Side-chain swaps in a minibinder against RimP

The target is ribosome maturation factor RimP from a Spirochaetota bacterium.

Target sequence: MWLKDIIMNELIKVVKPLYIKVVELLVKENKSGLSINVVIEKDGGVTIDDCEKVTRLLNDRLSMLQELEVENYRLQVSSPGLSRVFKKKDEYNIFKSRNVKIILKEPLTSNSEKSVNNLTDSLIYEGTLLGLEDDIVKIRDNKDRIVEIPYDKIQKTKLNG

Starting binder sequence: QEPEITSRRVFRIIFEGEEYPIVVERTRTSRRRIYYRLRIEGGRIILTLLVEEEEPLSEEEQQ

The predicted pose of the binder on its target:
Amino acid sequence: MWLKDIIMNELIKVVKPLYIKVVELLVKENKSGLSINVVIEKDGGVTIDDCEKVTRLLNDRLSMLQELEVENYRLQVSSPGLSRVFKKKDEYNIFKSRNVKIILKEPLTSNSEKSVNNLTDSLIYEGTLLGLEDDIVKIRDNKDRIVEIPYDKIQKTKLNG
Amino acid sequence: QEPEITSRRVFRIIFEGEEYPIVVERTRTSRRRIYYRLRIEGGRIILTLLVEEEEPLSEEEQQ
């Protein structure tokens, strides 16, 4: 826990000047050493060069930390993948402009809204992610319409690459 | 900031049809074995770095 915060602070120093966002940091300590897993995102997509830069710069910083008295460690830096399932609320703002597929727990329509067909009862919405504000996720669909989805109705969101 | 690297060797391995470099680097104060592996799975770029300290500093090398 303490170690994860230290590593996050160093990671932020690396990614901020590169205009790279941290999607996920997982730090595990075990008998054989330390495992550090980072997922990054960048506008326009993550490249191999991005992963190499973050890996190198973070490793340089980690090698200088006295708090890391572990002789062996594994550092993994990865892109999110074309089909990442969102794990945290802040990912809706990290992945702005990406195509997403959103699966709902229940339809957006209440019983008070008259259905023209069964499309208003859909549990699946696809589009370009515009972000999350005030617990409302917005996407732009393929007809250039903005769909507003309450966060608490979302069962699962994934990148639709 | 970055330690001064005094030697660098690169090896190449082929794993599942892909080529991976393995880099061994030395500095004035330590020797590190750095295993470096790049994978691409389902459009996900995964770069793995394994760092191992191999050799403790000799007293002569500590200056």
């Amino acid at each position: 826990m303490w170690l994860k915060d230290i590593i996050m602070n160093e990671l932020i120093k690396v990614v901020k000047p590169l205009y790279i966002k941290v999607v996920e940091l997982l730090v595990k300590e075990n008998k054989s050493g330390l495992s550090i897993n980072v997922v990054i995102e960048k506008d326009g997509g993550v490249t191999i060069d991005d992963c190499e830069k973050v890996t190198r710069l973070l490793n340089d910083r980690l090698s200088m930390l006295q708090e890391l008295e572990v002789e062996n460690y594994r550092l993994q830096v990865s892109s999110p993948g074309l089909s990442r399932v969102f794990k945290k609320k802040d990912e809706y703002n990290i992945f702005k402009s990406r195509n997403v597929k959103i699966i709902l727990k229940e339809p957006l329509t209440s019983n008070s809204e008259k259905s023209v067909n069964n499309l208003t009862d859909s549990l699946i919405y696809e589009g370009t992610l515009l972000g999350l504000e005030d617990d409302i996720v917005k996407i732009r669909d393929n007809k250039d319409r903005i769909v507003e989805i309450p966060y608490d109705k979302i069962q699962k969101t994934k990148l639709n690459g | 900031q970055e330690p001064e690297i005094t030697s660098r060797r690169v090896f190449r391995i082929i794993f599942e049809g892909e080529e991976y470099p393995i880099v061994v680097e030395r500095t004035r104060t330590s020797r590190r074995r750095i295993y470096y592996r790049l994978r691409i799975e389902g459009g996900r770029i995964i770069l793995t770095l394994l760092v191992e300290e191999e050799e403790p500093l000799s007293e002569e090398e500590q200056q």

All structures and binding changes described here are computed predictions, not laboratory measurements.

The first variant combines the binder swaps G43L, I45V and E52I, and computed binding goes down. They put a bulky side chain in a loop, shorten a hydrophobic one on the fourth strand and remove a charge from that strand. Neither this variant nor the starting design, which remains the incumbent, is placed reliably on the target, so contacts cannot explain the difference.

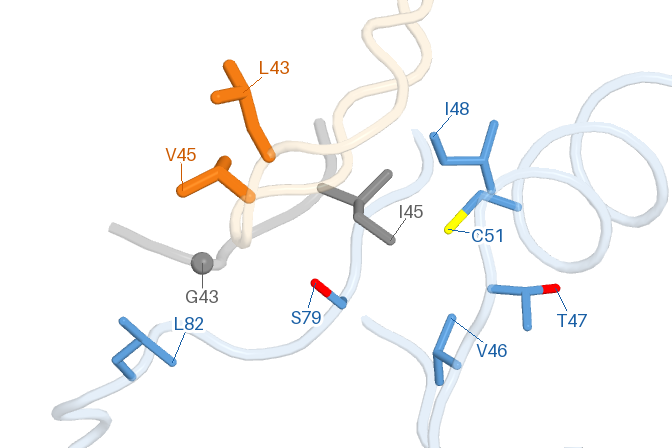
Binder swaps I45V and G43L near target I48, C51, S79 and L82, with old side chains gray, new ones orange and target residues blue. Only one of the repeated predictions is pictured each time, with dashes for its possible hydrogen bonds; the description keeps to bonds found in a majority of the models.

Swapping I45N, I46L and L47I together gives a predicted loss. On the binder's fourth strand, a polar amide replaces one hydrophobic side chain and two others change their branching. The binding mode stays uncertain.

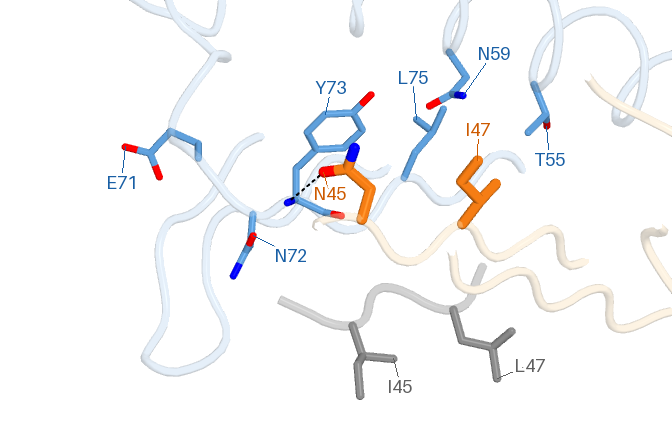
I45N and L47I near target T55, N59 and L75, with the old binder superposed on the new pose.

R44F alone is computed to be unfavorable. An aromatic ring replaces a long, positive side chain on the binder's fourth strand, but neither has dependable contacts to compare.

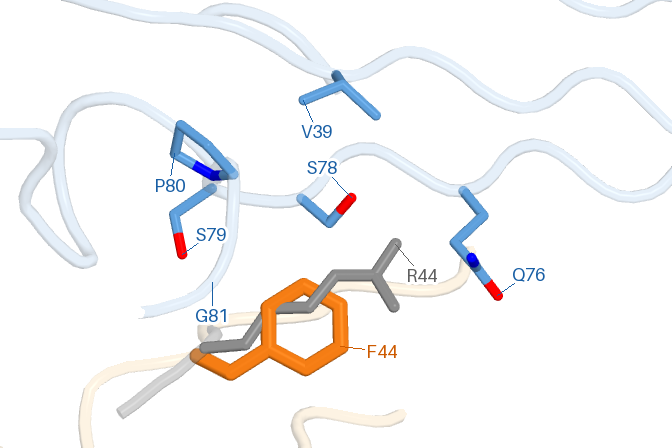
R44F with target Q76, S78, P80 and G81.

With I45V by itself, computed binding goes down. The binder loses only a methylene group and keeps its strand-friendly beta branching, and the unsettled pose leaves the cause open.

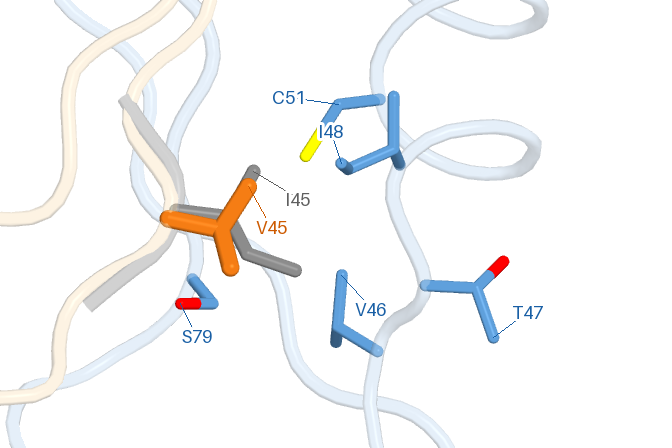
I45V with target T47, I48, C51 and S79.

The combination R44F, I46L and L50M brings a predicted loss. The binder's fourth strand becomes more hydrophobic overall without finding a definite place on the target.

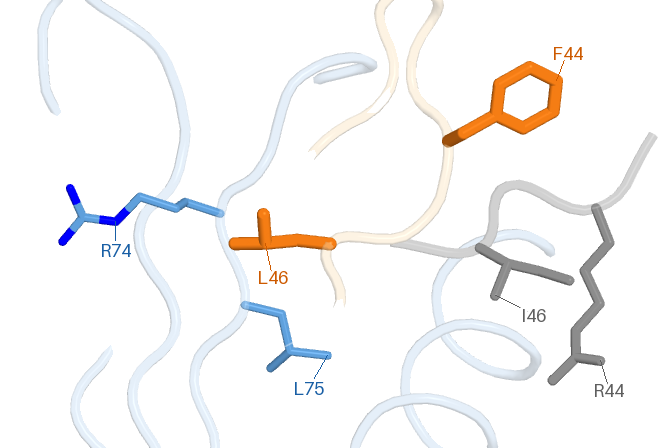
R44F and I46L near target R74 and L75, with the old binder overlaid on the new pose.

For L47N, the result is a predicted loss. Asparagine is near leucine in size, but polar and less suited to a strand. Either property could matter, and no trustworthy contacts distinguish them.

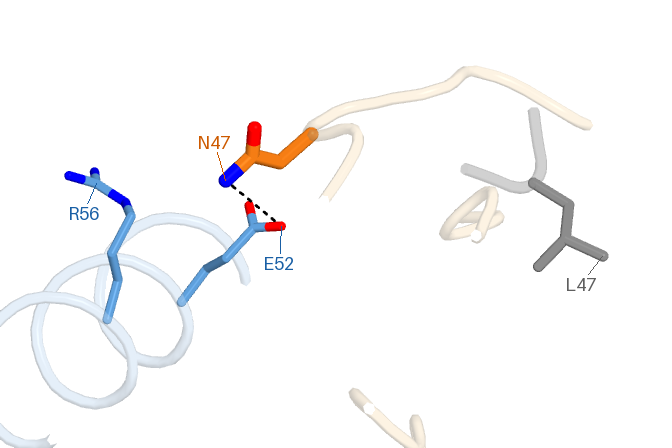
L47N near target E52 and R56, with the old binder superposed on the new pose.

Together, R44N, L47H and L50D are computed to be unfavorable. The binder's fourth strand gives up a positive charge and trades two leucines for polar residues, one of them acidic. Its placement remains unresolved.

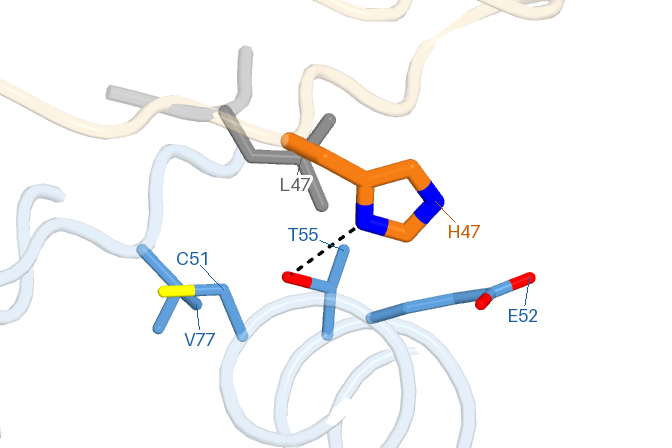
L47H with target C51, E52, T55 and V77.

When the binder takes E2R, I45L and E53D, computed binding falls. A charge reversal near the N terminus accompanies two conservative changes on the fourth strand, and their effects cannot be separated.

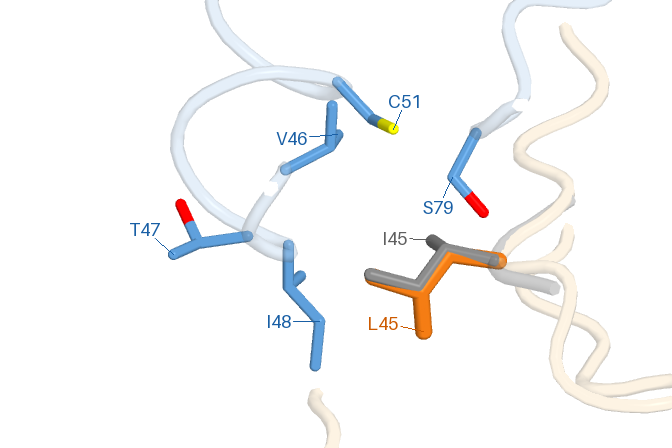
I45L with target T47, I48, C51 and S79.

E2Q leaves computed binding essentially unchanged. Neutralizing this acid in the binder's N-terminal loop does not settle the pose, and the swap is not kept.

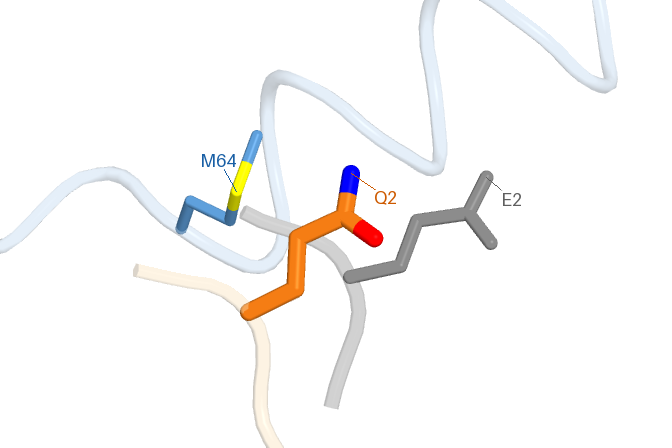
E2Q near target M64, with the old binder overlaid on the new pose.

A variant carrying E2R, G42Y and R44H shows a predicted loss. Besides reversing the N-terminal charge, it puts rings in place of a loop glycine and the nearby arginine of the binder. There is no credible interface in which to judge them.

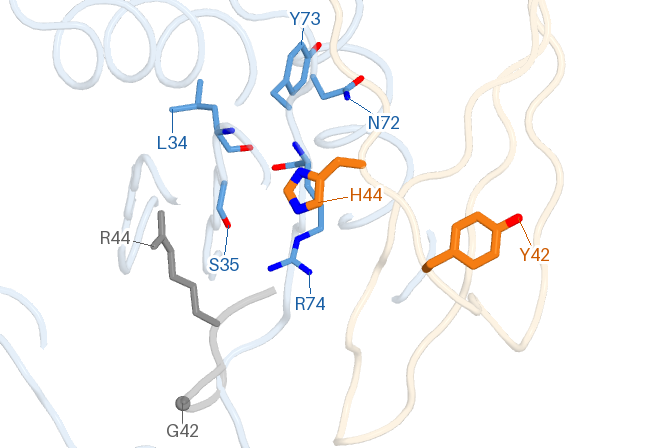
R44H and G42Y near target L34, N72, Y73 and R74, with the old binder superposed on the new pose.

I45Y is computed to be unfavorable. A large aromatic side chain at this binder position thus fares worse than isoleucine, as the smaller valine does, though the models are too uncertain to show why.

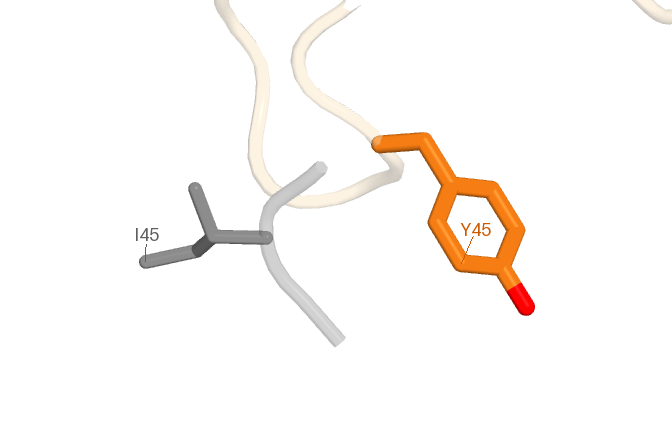
I45Y, with the old binder overlaid on the new pose and no target residue near enough to draw.

With I45H, E52T and E53L in the binder, computed binding goes down. The fourth strand loses an isoleucine and two acids, and still no clear pose emerges. The starting design remains the incumbent.

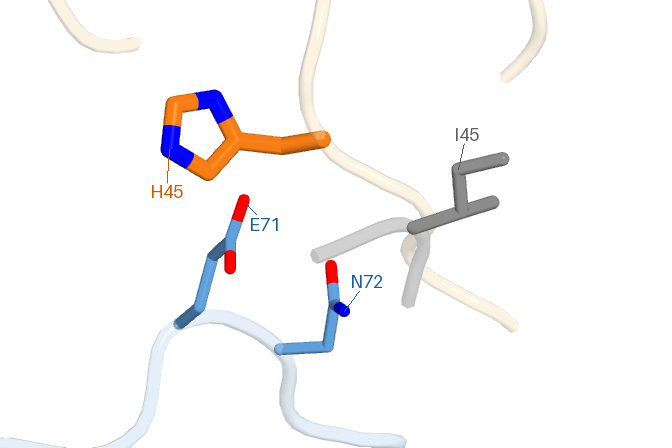
I45H near target E71 and N72, with the old binder superposed on the new pose.

R44K produces a large predicted gain. The binder now adopts a well-defined pose, in which K44 rests against P80 and G81 of a target loop. Both side chains are positive, so net charge does not account for the change. Lysine's slender chain may fit against this loop better than arginine's broad guanidinium group or phenylalanine's ring, but that is an inference, since neither earlier pose is reliable. This variant becomes the incumbent.

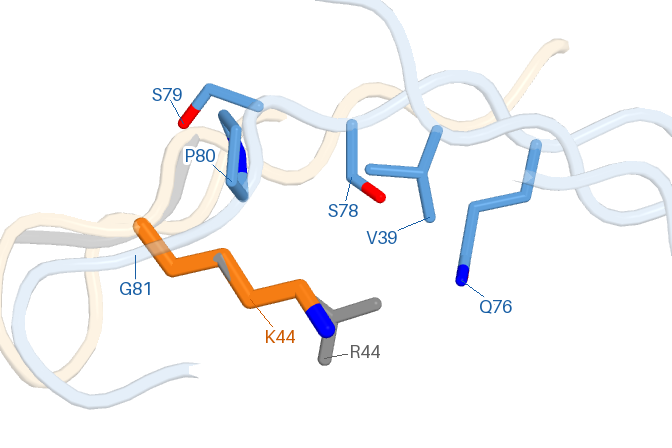
R44K with target Q76, S78, P80 and G81.

On the K44 background, S7Y, G43D and S58E send computed binding sharply down, and the defined pose disappears. In the incumbent, binder S7 and S58 have no persistent target contacts, while G43 grazes target S79, G81 and L82. Aspartate could crowd that loop or resist a backbone shape that glycine allows. G43D is therefore a plausible cause, although it is not tested alone.

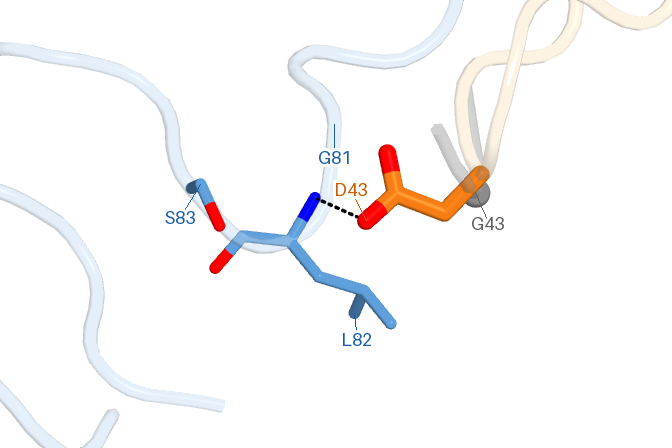
G43D with target G81, L82 and S83.

The swaps I13V, I14E and V23T give a large predicted loss, and the binder's placement becomes uncertain. In the incumbent, V23 on the second strand lies against target E52, while I13 and I14 on the first make no lasting contact with the target. Shrinking one isoleucine and charging the other might disturb the binder's own sheet, but the contacts do not establish which swap is responsible.

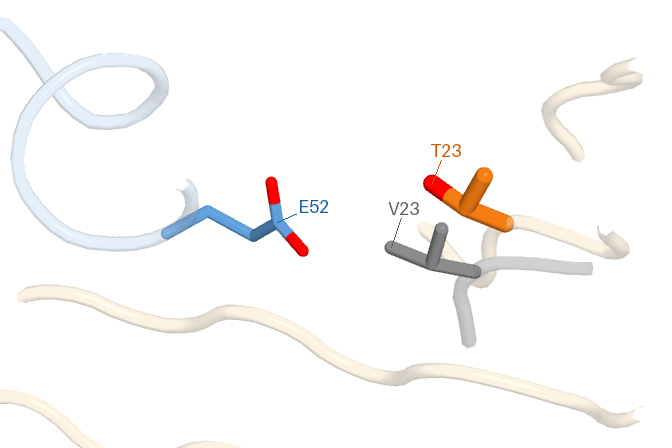
V23T and target E52, with the variant superposed on the earlier design's pose.

With P21L, V23T and S30T, computed binding goes up. Binder P21 has no regular target contact, whereas L21 packs against I48 and E52 on the target helix. Leucine also supplies the backbone NH that proline lacks, which may help the second strand. Binder T23 replaces valine's packing against target E52 with a hydrogen bond, as suits a hydroxyl beside a carboxylate. Binder position 30 has no stable target contact before or after.

Other contacts shift too. Binder V10 now meets target E52, and binder R8 trades its salt bridge with that residue for packing against target R56. Binder E25 loses its packing against R56, and binder R37 is no longer close to the like-charged target R74. No single swap can take the credit, but V23T is evidently tolerable in this company. All three join K44 in the incumbent.

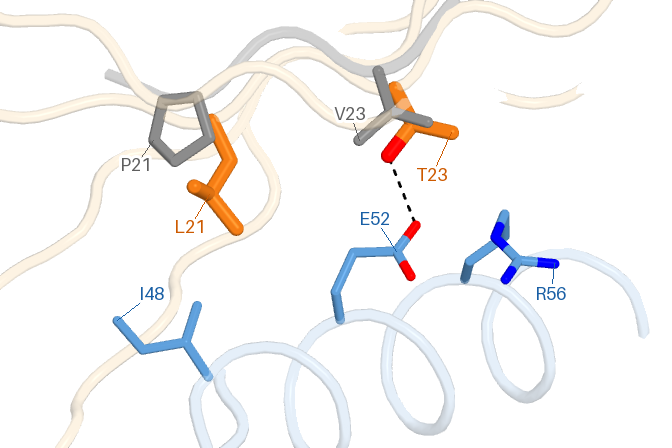
V23T and P21L with target I48, E52 and R56.

V10I with the reversions L21P and T23V is computed to be unfavorable. Binder I10 lacks valine's contact with target E52, P21 gives up the packing on target I48 and E52, and V23 packs against E52 instead of hydrogen bonding to it. Binder R8 leaves target R56 and regains its salt bridge, while binder R37 again approaches target R74. This supports a role for L21 and T23 as a pair, although V10I may contribute to the loss. The incumbent stands.

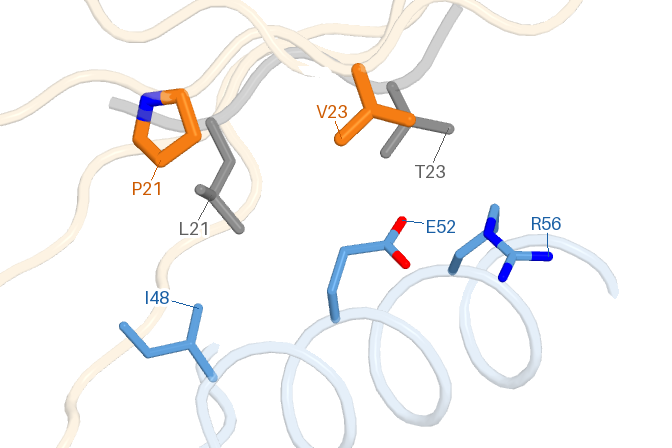
T23V and L21P with target I48, E52 and R56.

The best design overall carries P21L, V23T, S30T and R44K, with a confidently modelled interface and a large predicted gain over the start.

Final binder sequence: QEPEITSRRVFRIIFEGEEYLITVERTRTTRRRIYYRLRIEGGKIILTLLVEEEEPLSEEEQQ

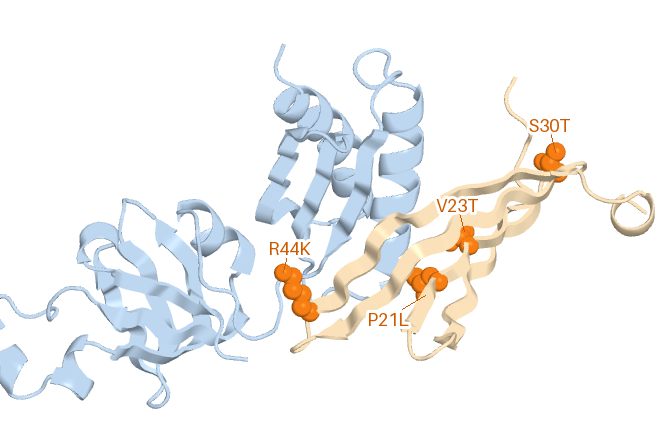
The final complex, with the target pale blue, the binder pale orange and side chains that differ from the start as orange spheres.

The predictions favor a binder that pairs a strand with the target's strand and covers the adjoining helix. Binder L49, L47, I45 and G42 make backbone hydrogen bonds to target L75, V77, S79 and L82, respectively. Hydrophobic side chains fill the space alongside: binder I45 meets target T47, I48 and C51, binder L47 meets C51 and E52, and binder L49 meets N59 and L75. Binder L21 and L38 also cover target I48.

Polar partners complete the modelled interface. Target E52 hydrogen bonds with the hydroxyl-bearing binder residues T23 and Y36, and target Q76 with binder T48. Target R56 and D60 form salt bridges with binder E25 and R32, respectively. Most of these contacts are not tested by individual swaps.

The clearest predicted preference is for lysine at binder position 44, against target P80 and G81. The predictions also favor leucine at 21 together with threonine at 23, and keeping isoleucine at 45 and leucine at 47. They argue against arginine or phenylalanine at 44, valine or tyrosine at 45 and asparagine at 47, though the results at 45 and 47 come from uncertain poses. More tentatively, since these swaps occur only in combinations, they favor retaining the binder's glycines at 42 and 43 and avoiding proline at 21 or an acid at 14.